The target is a protein from Microbacterium sp. that contains a DnaB-like helicase N-terminal domain. The site is a mostly helical surface that mixes acidic, polar and hydrophobic side chains.

Target sequence: MSIADISEERLGGPRTPERTPPHDMLAEQSALGGMLLSGDAVADVIETLRGTDFYVPKHELIFEAILNLYSHGEPTDVVAVTDELIKTGELRRAGGADYLHSLTSIVPTAANAAYYASIVNERALLRRLVEA

The starting design, a 70-residue minibinder: SEEERRADRFIDVMYEFALRRRDPEAIRNFRRQFERMIRRKERRYGRSFGRKQRRKARRYIRELRRLLRQ

Here is the predicted structure of the unmutated complex.
Amino acid sequence: MSIADISEERLGGPRTPERTPPHDMLAEQSALGGMLLSGDAVADVIETLRGTDFYVPKHELIFEAILNLYSHGEPTDVVAVTDELIKTGELRRAGGADYLHSLTSIVPTAANAAYYASIVNERALLRRLVEA
Amino acid sequence: SEEERRADRFIDVMYEFALRRRDPEAIRNFRRQFERMIRRKERRYGRSFGRKQRRKARRYIRELRRLLRQ
């Protein structure tokens, strides 16, 4: 794939039916999945990402719940995050407990969470450029 | 370096959360999570990595303790 092809296809232009803001659904899901599997992955991801870097609104909700638990020294696994989202009244908007469980199935390990986080961040930077 | 900027962002995020909590447990969690992160970086990049980050973390801990006494 050439740089010109990437620029024309990925960076977008006027909002048309065939062009969407830059994002990567699998990278967002994979970063979150890693965070749910390991606290070290949480540390790796927050070195790069903020909640506003996520394109998908429910992913931002999940990310913020993970960060809140992490900041209190609490577990960040699916059970803990589900309980946190119940307490804040946001579980349904975050996709429900089934969606949270599905995120852990996308990645085989937490080891690559920083890699996926860098992709999510890159897409967020590109989105900000398109909006200018 | 890029890894130093990443470590700085981690420290700032954790400091912000500790400020919101403002209790002794927040300071203990900040120190624990920082030490875990920085030791991983030192193993990967060498013992000299993190000198600036350790000074920054110490400054933030002193500030958190000062605010807690008020």

The site spans target Asp40 to Arg50 and target Glu64 to Gly73, and the binder faces it with two helices. Below, residues belong to the binder unless marked as the target's. All structures and outcomes here are computed, with each swap assessed from a modelled complex and nothing measured.

The first step, Arg6Tyr on helix 1, lowers predicted affinity. Arg6 forms a salt bridge with target Glu47 and a hydrogen bond to target Thr48. The variant cannot be placed reliably, but tyrosine's lack of positive charge is a plausible cause.

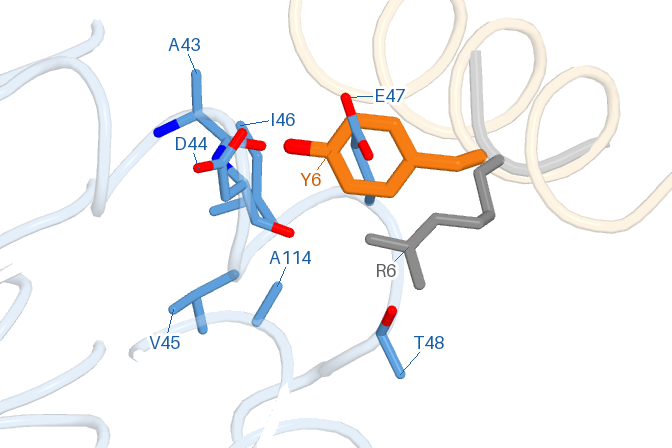
Arg6Tyr, laid onto the earlier pose near target Glu47 and Thr48, with the old side chain gray, the new one orange and target residues blue. Throughout, dashed lines are the polar contacts of just the one model drawn; a bond that most other predictions lack is treated as absent in the text.

On helix 2, Arg36Tyr comes out behind the starting design in the prediction. Arg36 pairs with target Asp40, a salt bridge that tyrosine cannot make. Where the new ring would sit is uncertain.

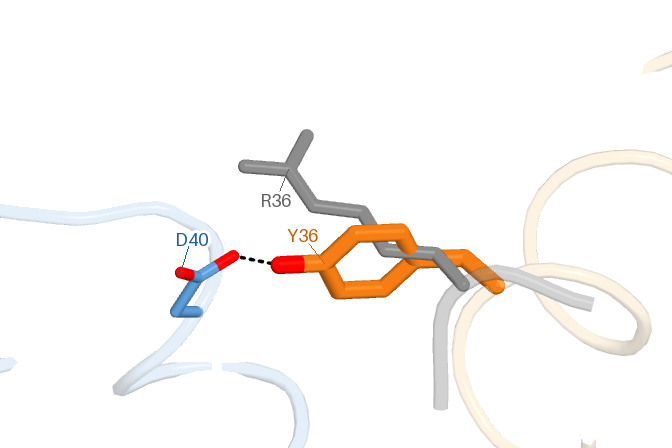
Arg36Tyr beside target Asp40.

Phe10Leu, Arg32Phe and Lys41Glu together are predicted to be strongly deleterious. Phe10 rests against target Ala43, Ile46 and Tyr70, Arg32 grazes target Gly73, and Lys41 pairs with target Glu47. Shrinking a hydrophobic contact and setting acid against acid could both hurt, but no dependable complex emerges and the effects cannot be separated.

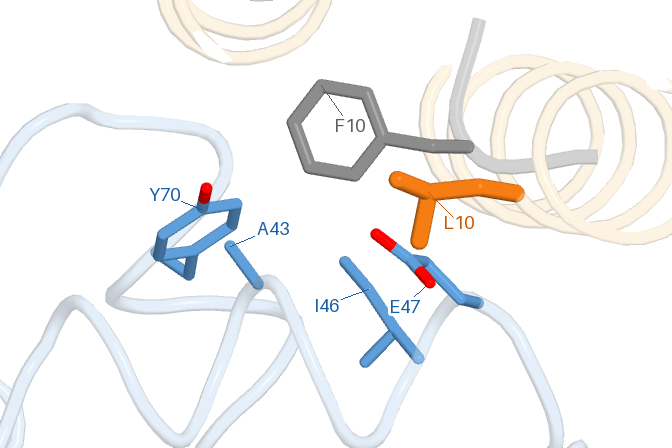
Phe10Leu among target Ala43, Ile46, Glu47 and Tyr70.

With Met37Arg on helix 2, predicted affinity rises sharply. Methionine hardly reaches target Glu47, whereas arginine forms salt bridges with target Asp44 and Glu47 and hydrogen-bonds to the backbone of target Ala43. A long, positive side chain appears well matched to this acidic patch. Arg40 loses its contacts with target Asp40 and Asp44, while Val13 and Phe17 gain packing. This becomes the best design so far.

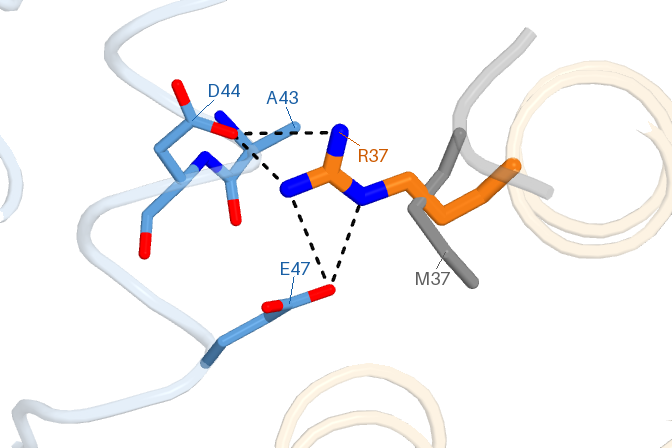
Met37Arg with target Ala43, Asp44 and Glu47.

The next step combines Arg6Phe, Arg20Ala and Arg37Glu, and predicted affinity falls steeply. The arginines it removes contact target Glu47 and Thr48 (Arg6), target Glu64 (Arg20) and the acidic patch (Arg37). No reliable binding arrangement is found, probably because so much positive charge is lost opposite an acidic surface.

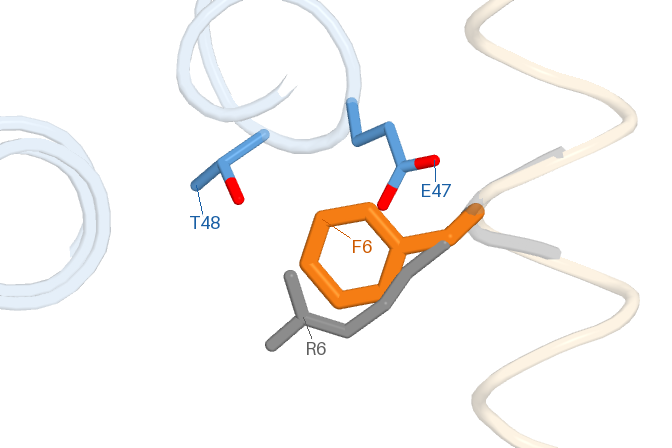
Arg6Phe, laid onto the earlier pose beside target Glu47 and Thr48.

Val13Ile, on helix 1, comes out far behind in the prediction. Valine touches target Ile46 and Arg50, and here isoleucine keeps only the former. Arg20 also loses its salt bridge to target Glu64, although Phe10 gains contact with target Tyr70. The extra bulk may shift the fit in this design, but the contacts do not fully explain so large a drop.

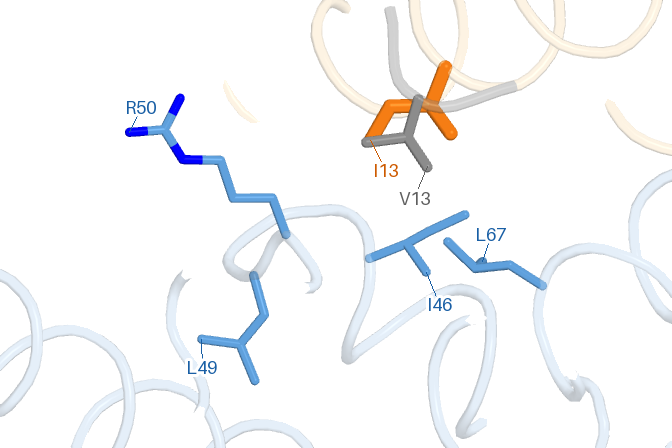
Val13Ile among target Ile46, Leu49, Arg50 and Leu67.

Predicted affinity falls when Arg9Asn, Phe17Glu and Lys41Tyr are made together. Asn9 gains hydrogen bonds to target Arg50 and the nearby backbone. However, Glu17 replaces a ring lying on target Glu64, Leu67 and Asn68 with a negative charge close to that same glutamate, and Tyr41 trades a salt bridge to target Glu47 for a hydrogen bond and packing. Those changes may outweigh any gain, and none of the swaps is kept.

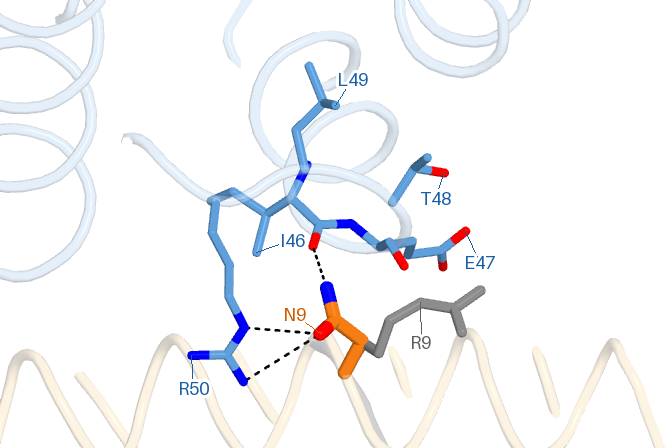
Arg9Asn beside target Ile46, Glu47 and Arg50.

Arg21Ile, toward the end of helix 1, is predicted to be deleterious. Arginine lies against target His72 and hydrogen-bonds to it, while isoleucine makes no lasting contact. The binder also sits differently, so the loss cannot be assigned to that bond alone.

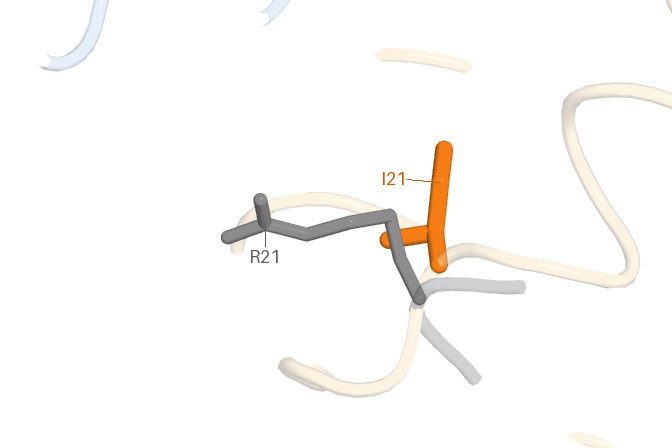
Arg21Ile, with the old binder laid onto the new pose and no target residue near enough to draw.

One position earlier, Arg20Gln lowers predicted affinity. The salt bridge to target Glu64 disappears, and the shorter, neutral glutamine finds no steady partner. Val13, Phe17 and Asn29 also lose some packing, which suggests that this charge pair helps seat the wider interface.

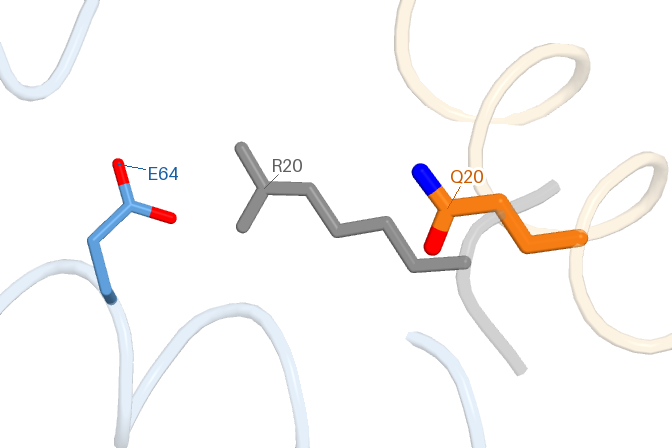
Arg20Gln near target Glu64.

Glu25Ala, Asn29His and Lys41Gly, all on helix 2, put the design far behind in the prediction. Glu25 only brushes target His72, but Asn29 hydrogen-bonds to the backbone of target Tyr70 and Ser71, and Lys41 pairs with target Glu47. Histidine may fit poorly, and glycine removes a charge and tends to weaken helices. Without a trustworthy model of the complex, these remain possibilities.

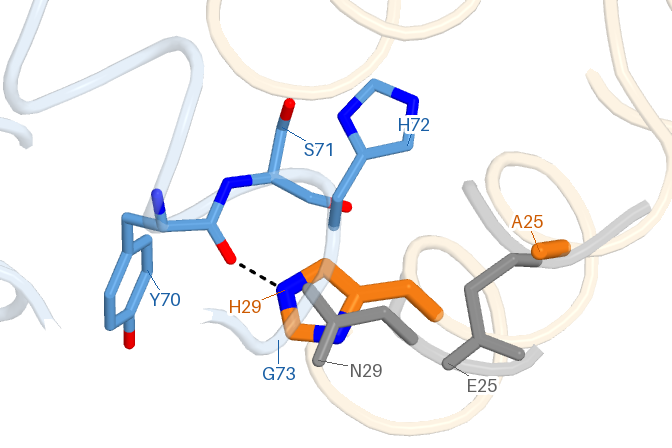
Asn29His and Glu25Ala with target Tyr70, Ser71, His72 and Gly73.

Arg9Asn on its own is predicted to be beneficial. Arg9, on helix 1, sits close to the like charge of target Arg50. Asparagine instead hydrogen-bonds to that residue and to the backbone of target Ile46, while still touching target Glu47. Asp12 also gains a salt bridge to target Arg50. A neutral polar group seems to suit this positive spot on an otherwise acidic face, and the swap joins Met37Arg in the best design so far.

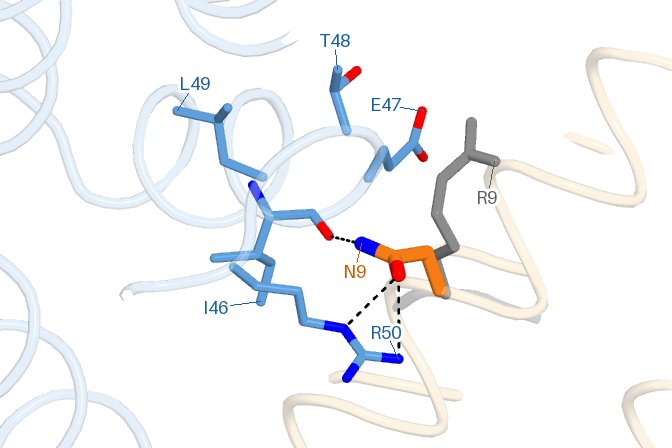
Arg9Asn against the target stretch from Ile46 to Arg50.

Predicted affinity falls with Phe17Lys on helix 1. The ring packs against target Glu64, Leu67 and Asn68. Lysine keeps the leucine contact and adds a salt bridge to target Glu64 and a hydrogen bond to target Asn68, but Asn9 and Asp12 lose their links to target Arg50. The new polar bonds apparently do not repay the loss of those links and the ring's broad surface.

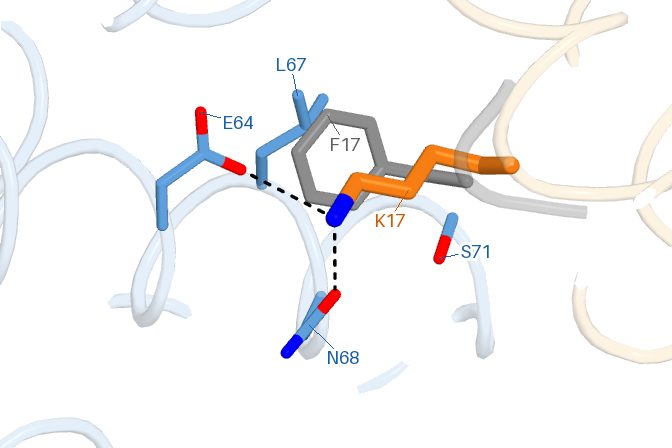
Phe17Lys among target Glu64, Leu67, Asn68 and Ser71.

Arg32Glu is predicted to be roughly neutral. Arg32, on helix 2, only skims target Gly73, and glutamate makes no persistent contact, so the position is probably too peripheral for its charge to matter much. The swap is not carried forward.

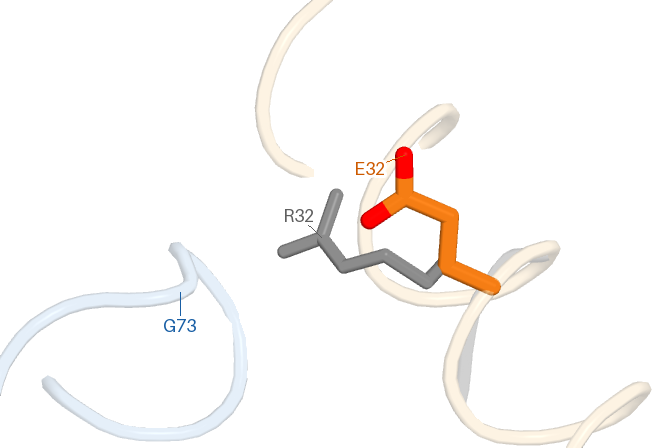
Arg32Glu near target Gly73.

A step with Asn9Ser, Arg21Lys and Ala26Gly sends predicted affinity down sharply. Ser9 lacks asparagine's hydrogen bonds, and Asp12 parts from target Arg50. Lys21 still holds target His72 but loses arginine's links to target Asn68 and Glu74, while Gly26 gives up a faint contact and may loosen helix 2. Any of these could contribute.

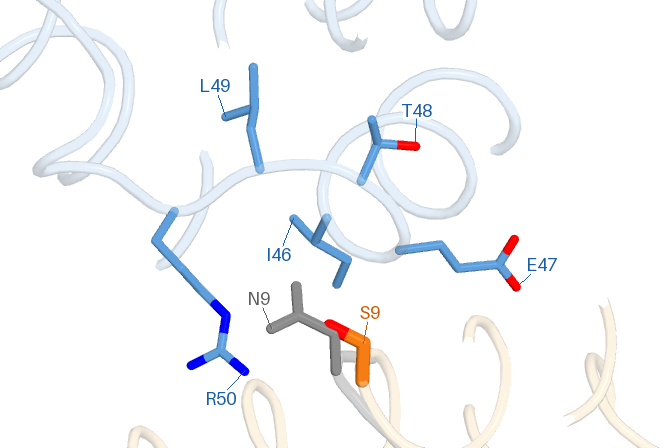
Asn9Ser beside target Ile46, Glu47 and Arg50.

Phe10Ile, Arg32Lys and Arg36Ile come out far behind in the prediction. Ile10 no longer reaches target Ala43, Ile36 cannot keep the salt bridge to target Asp40, and Met14 comes away from target Ile46 and Tyr70. Since position 32 tolerates even a charge reversal, the other two swaps are the likelier causes.

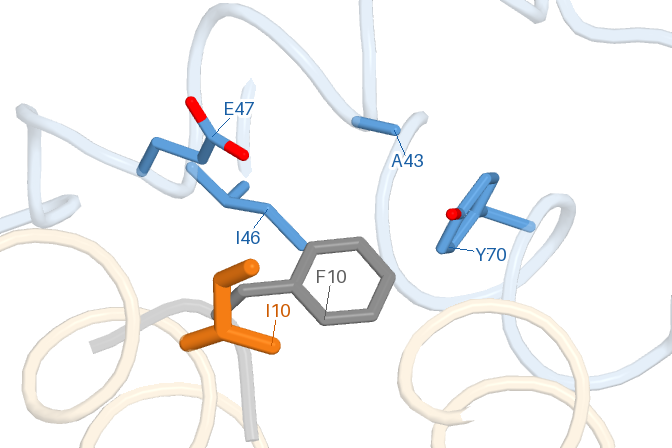
Phe10Ile among target Ala43, Ile46, Glu47 and Tyr70.

With Ala7Val, Val13Ile and Arg21Ser, predicted affinity rises. Position 7 has no stable target contact before or after. Ile13 now keeps contact with both target Ile46 and Arg50. Ser21 gives up arginine's bonds and only grazes target His72, against which Asp23 now packs. The contacts do not explain the gain, and no single swap can take the credit. Val13Ile alone was strongly deleterious in an earlier prediction, so its effect seems to depend on the surrounding sequence. All three swaps are kept.

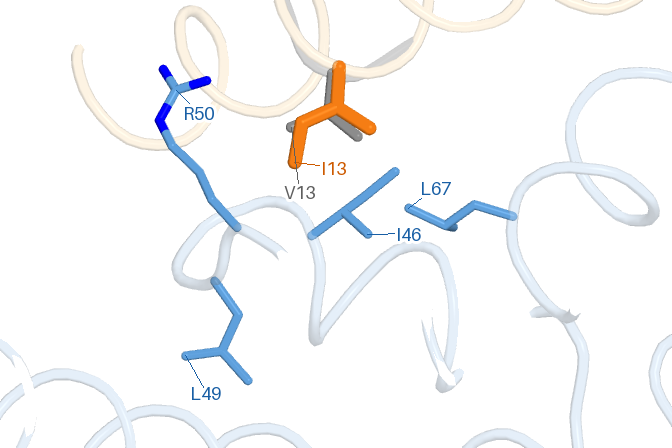
Val13Ile with target Ile46, Leu49, Arg50 and Leu67.

The best design overall carries Ala7Val, Arg9Asn, Val13Ile, Arg21Ser and Met37Arg. It comes out far ahead of the start in the prediction, and its interface is modelled with confidence.

Final sequence: SEEERRVDNFIDIMYEFALRSRDPEAIRNFRRQFERRIRRKERRYGRSFGRKQRRKARRYIRELRRLLRQ

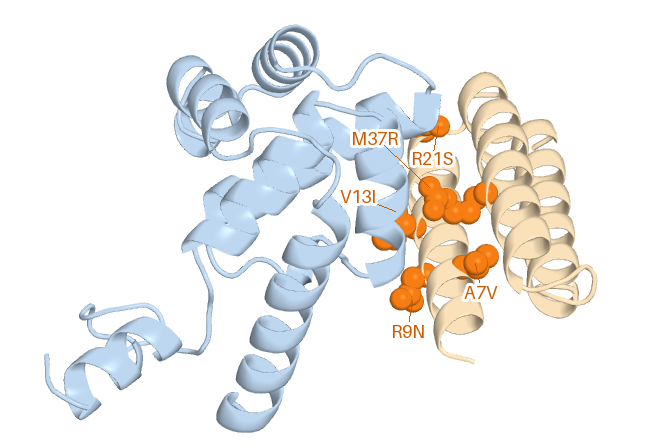
The whole final complex, with the target pale blue, the binder pale orange and side chains that differ from the start as orange spheres.

Against this target, the predictions favor long, positive side chains opposite the acids. The clearest case is Arg37, which bridges target Asp44 and Glu47. Arg36 meets target Asp40, Arg20 meets target Glu64, and Arg6 and Lys41 face target Glu47, although Lys41 is never swapped alone. Near target Arg50 the preference changes to a neutral hydrogen-bonding residue, Asn9, with Asp12 supplying the opposite charge.

Among these charges, Phe10, Ile13, Met14 and Phe17 cover the hydrophobic surface around target Ile46, Leu67 and Tyr70, while Asn29 and Gln33 hydrogen-bond around target Tyr70. Met14 and Gln33 are supported only by their modelled contacts. The predictions argue against removing the arginines that face acids, placing acid beside acid, or replacing the Phe17 ring with a charged side chain. Position 32 appears tolerant, whereas choices at 13 and 21 need to be judged together with the rest of the sequence.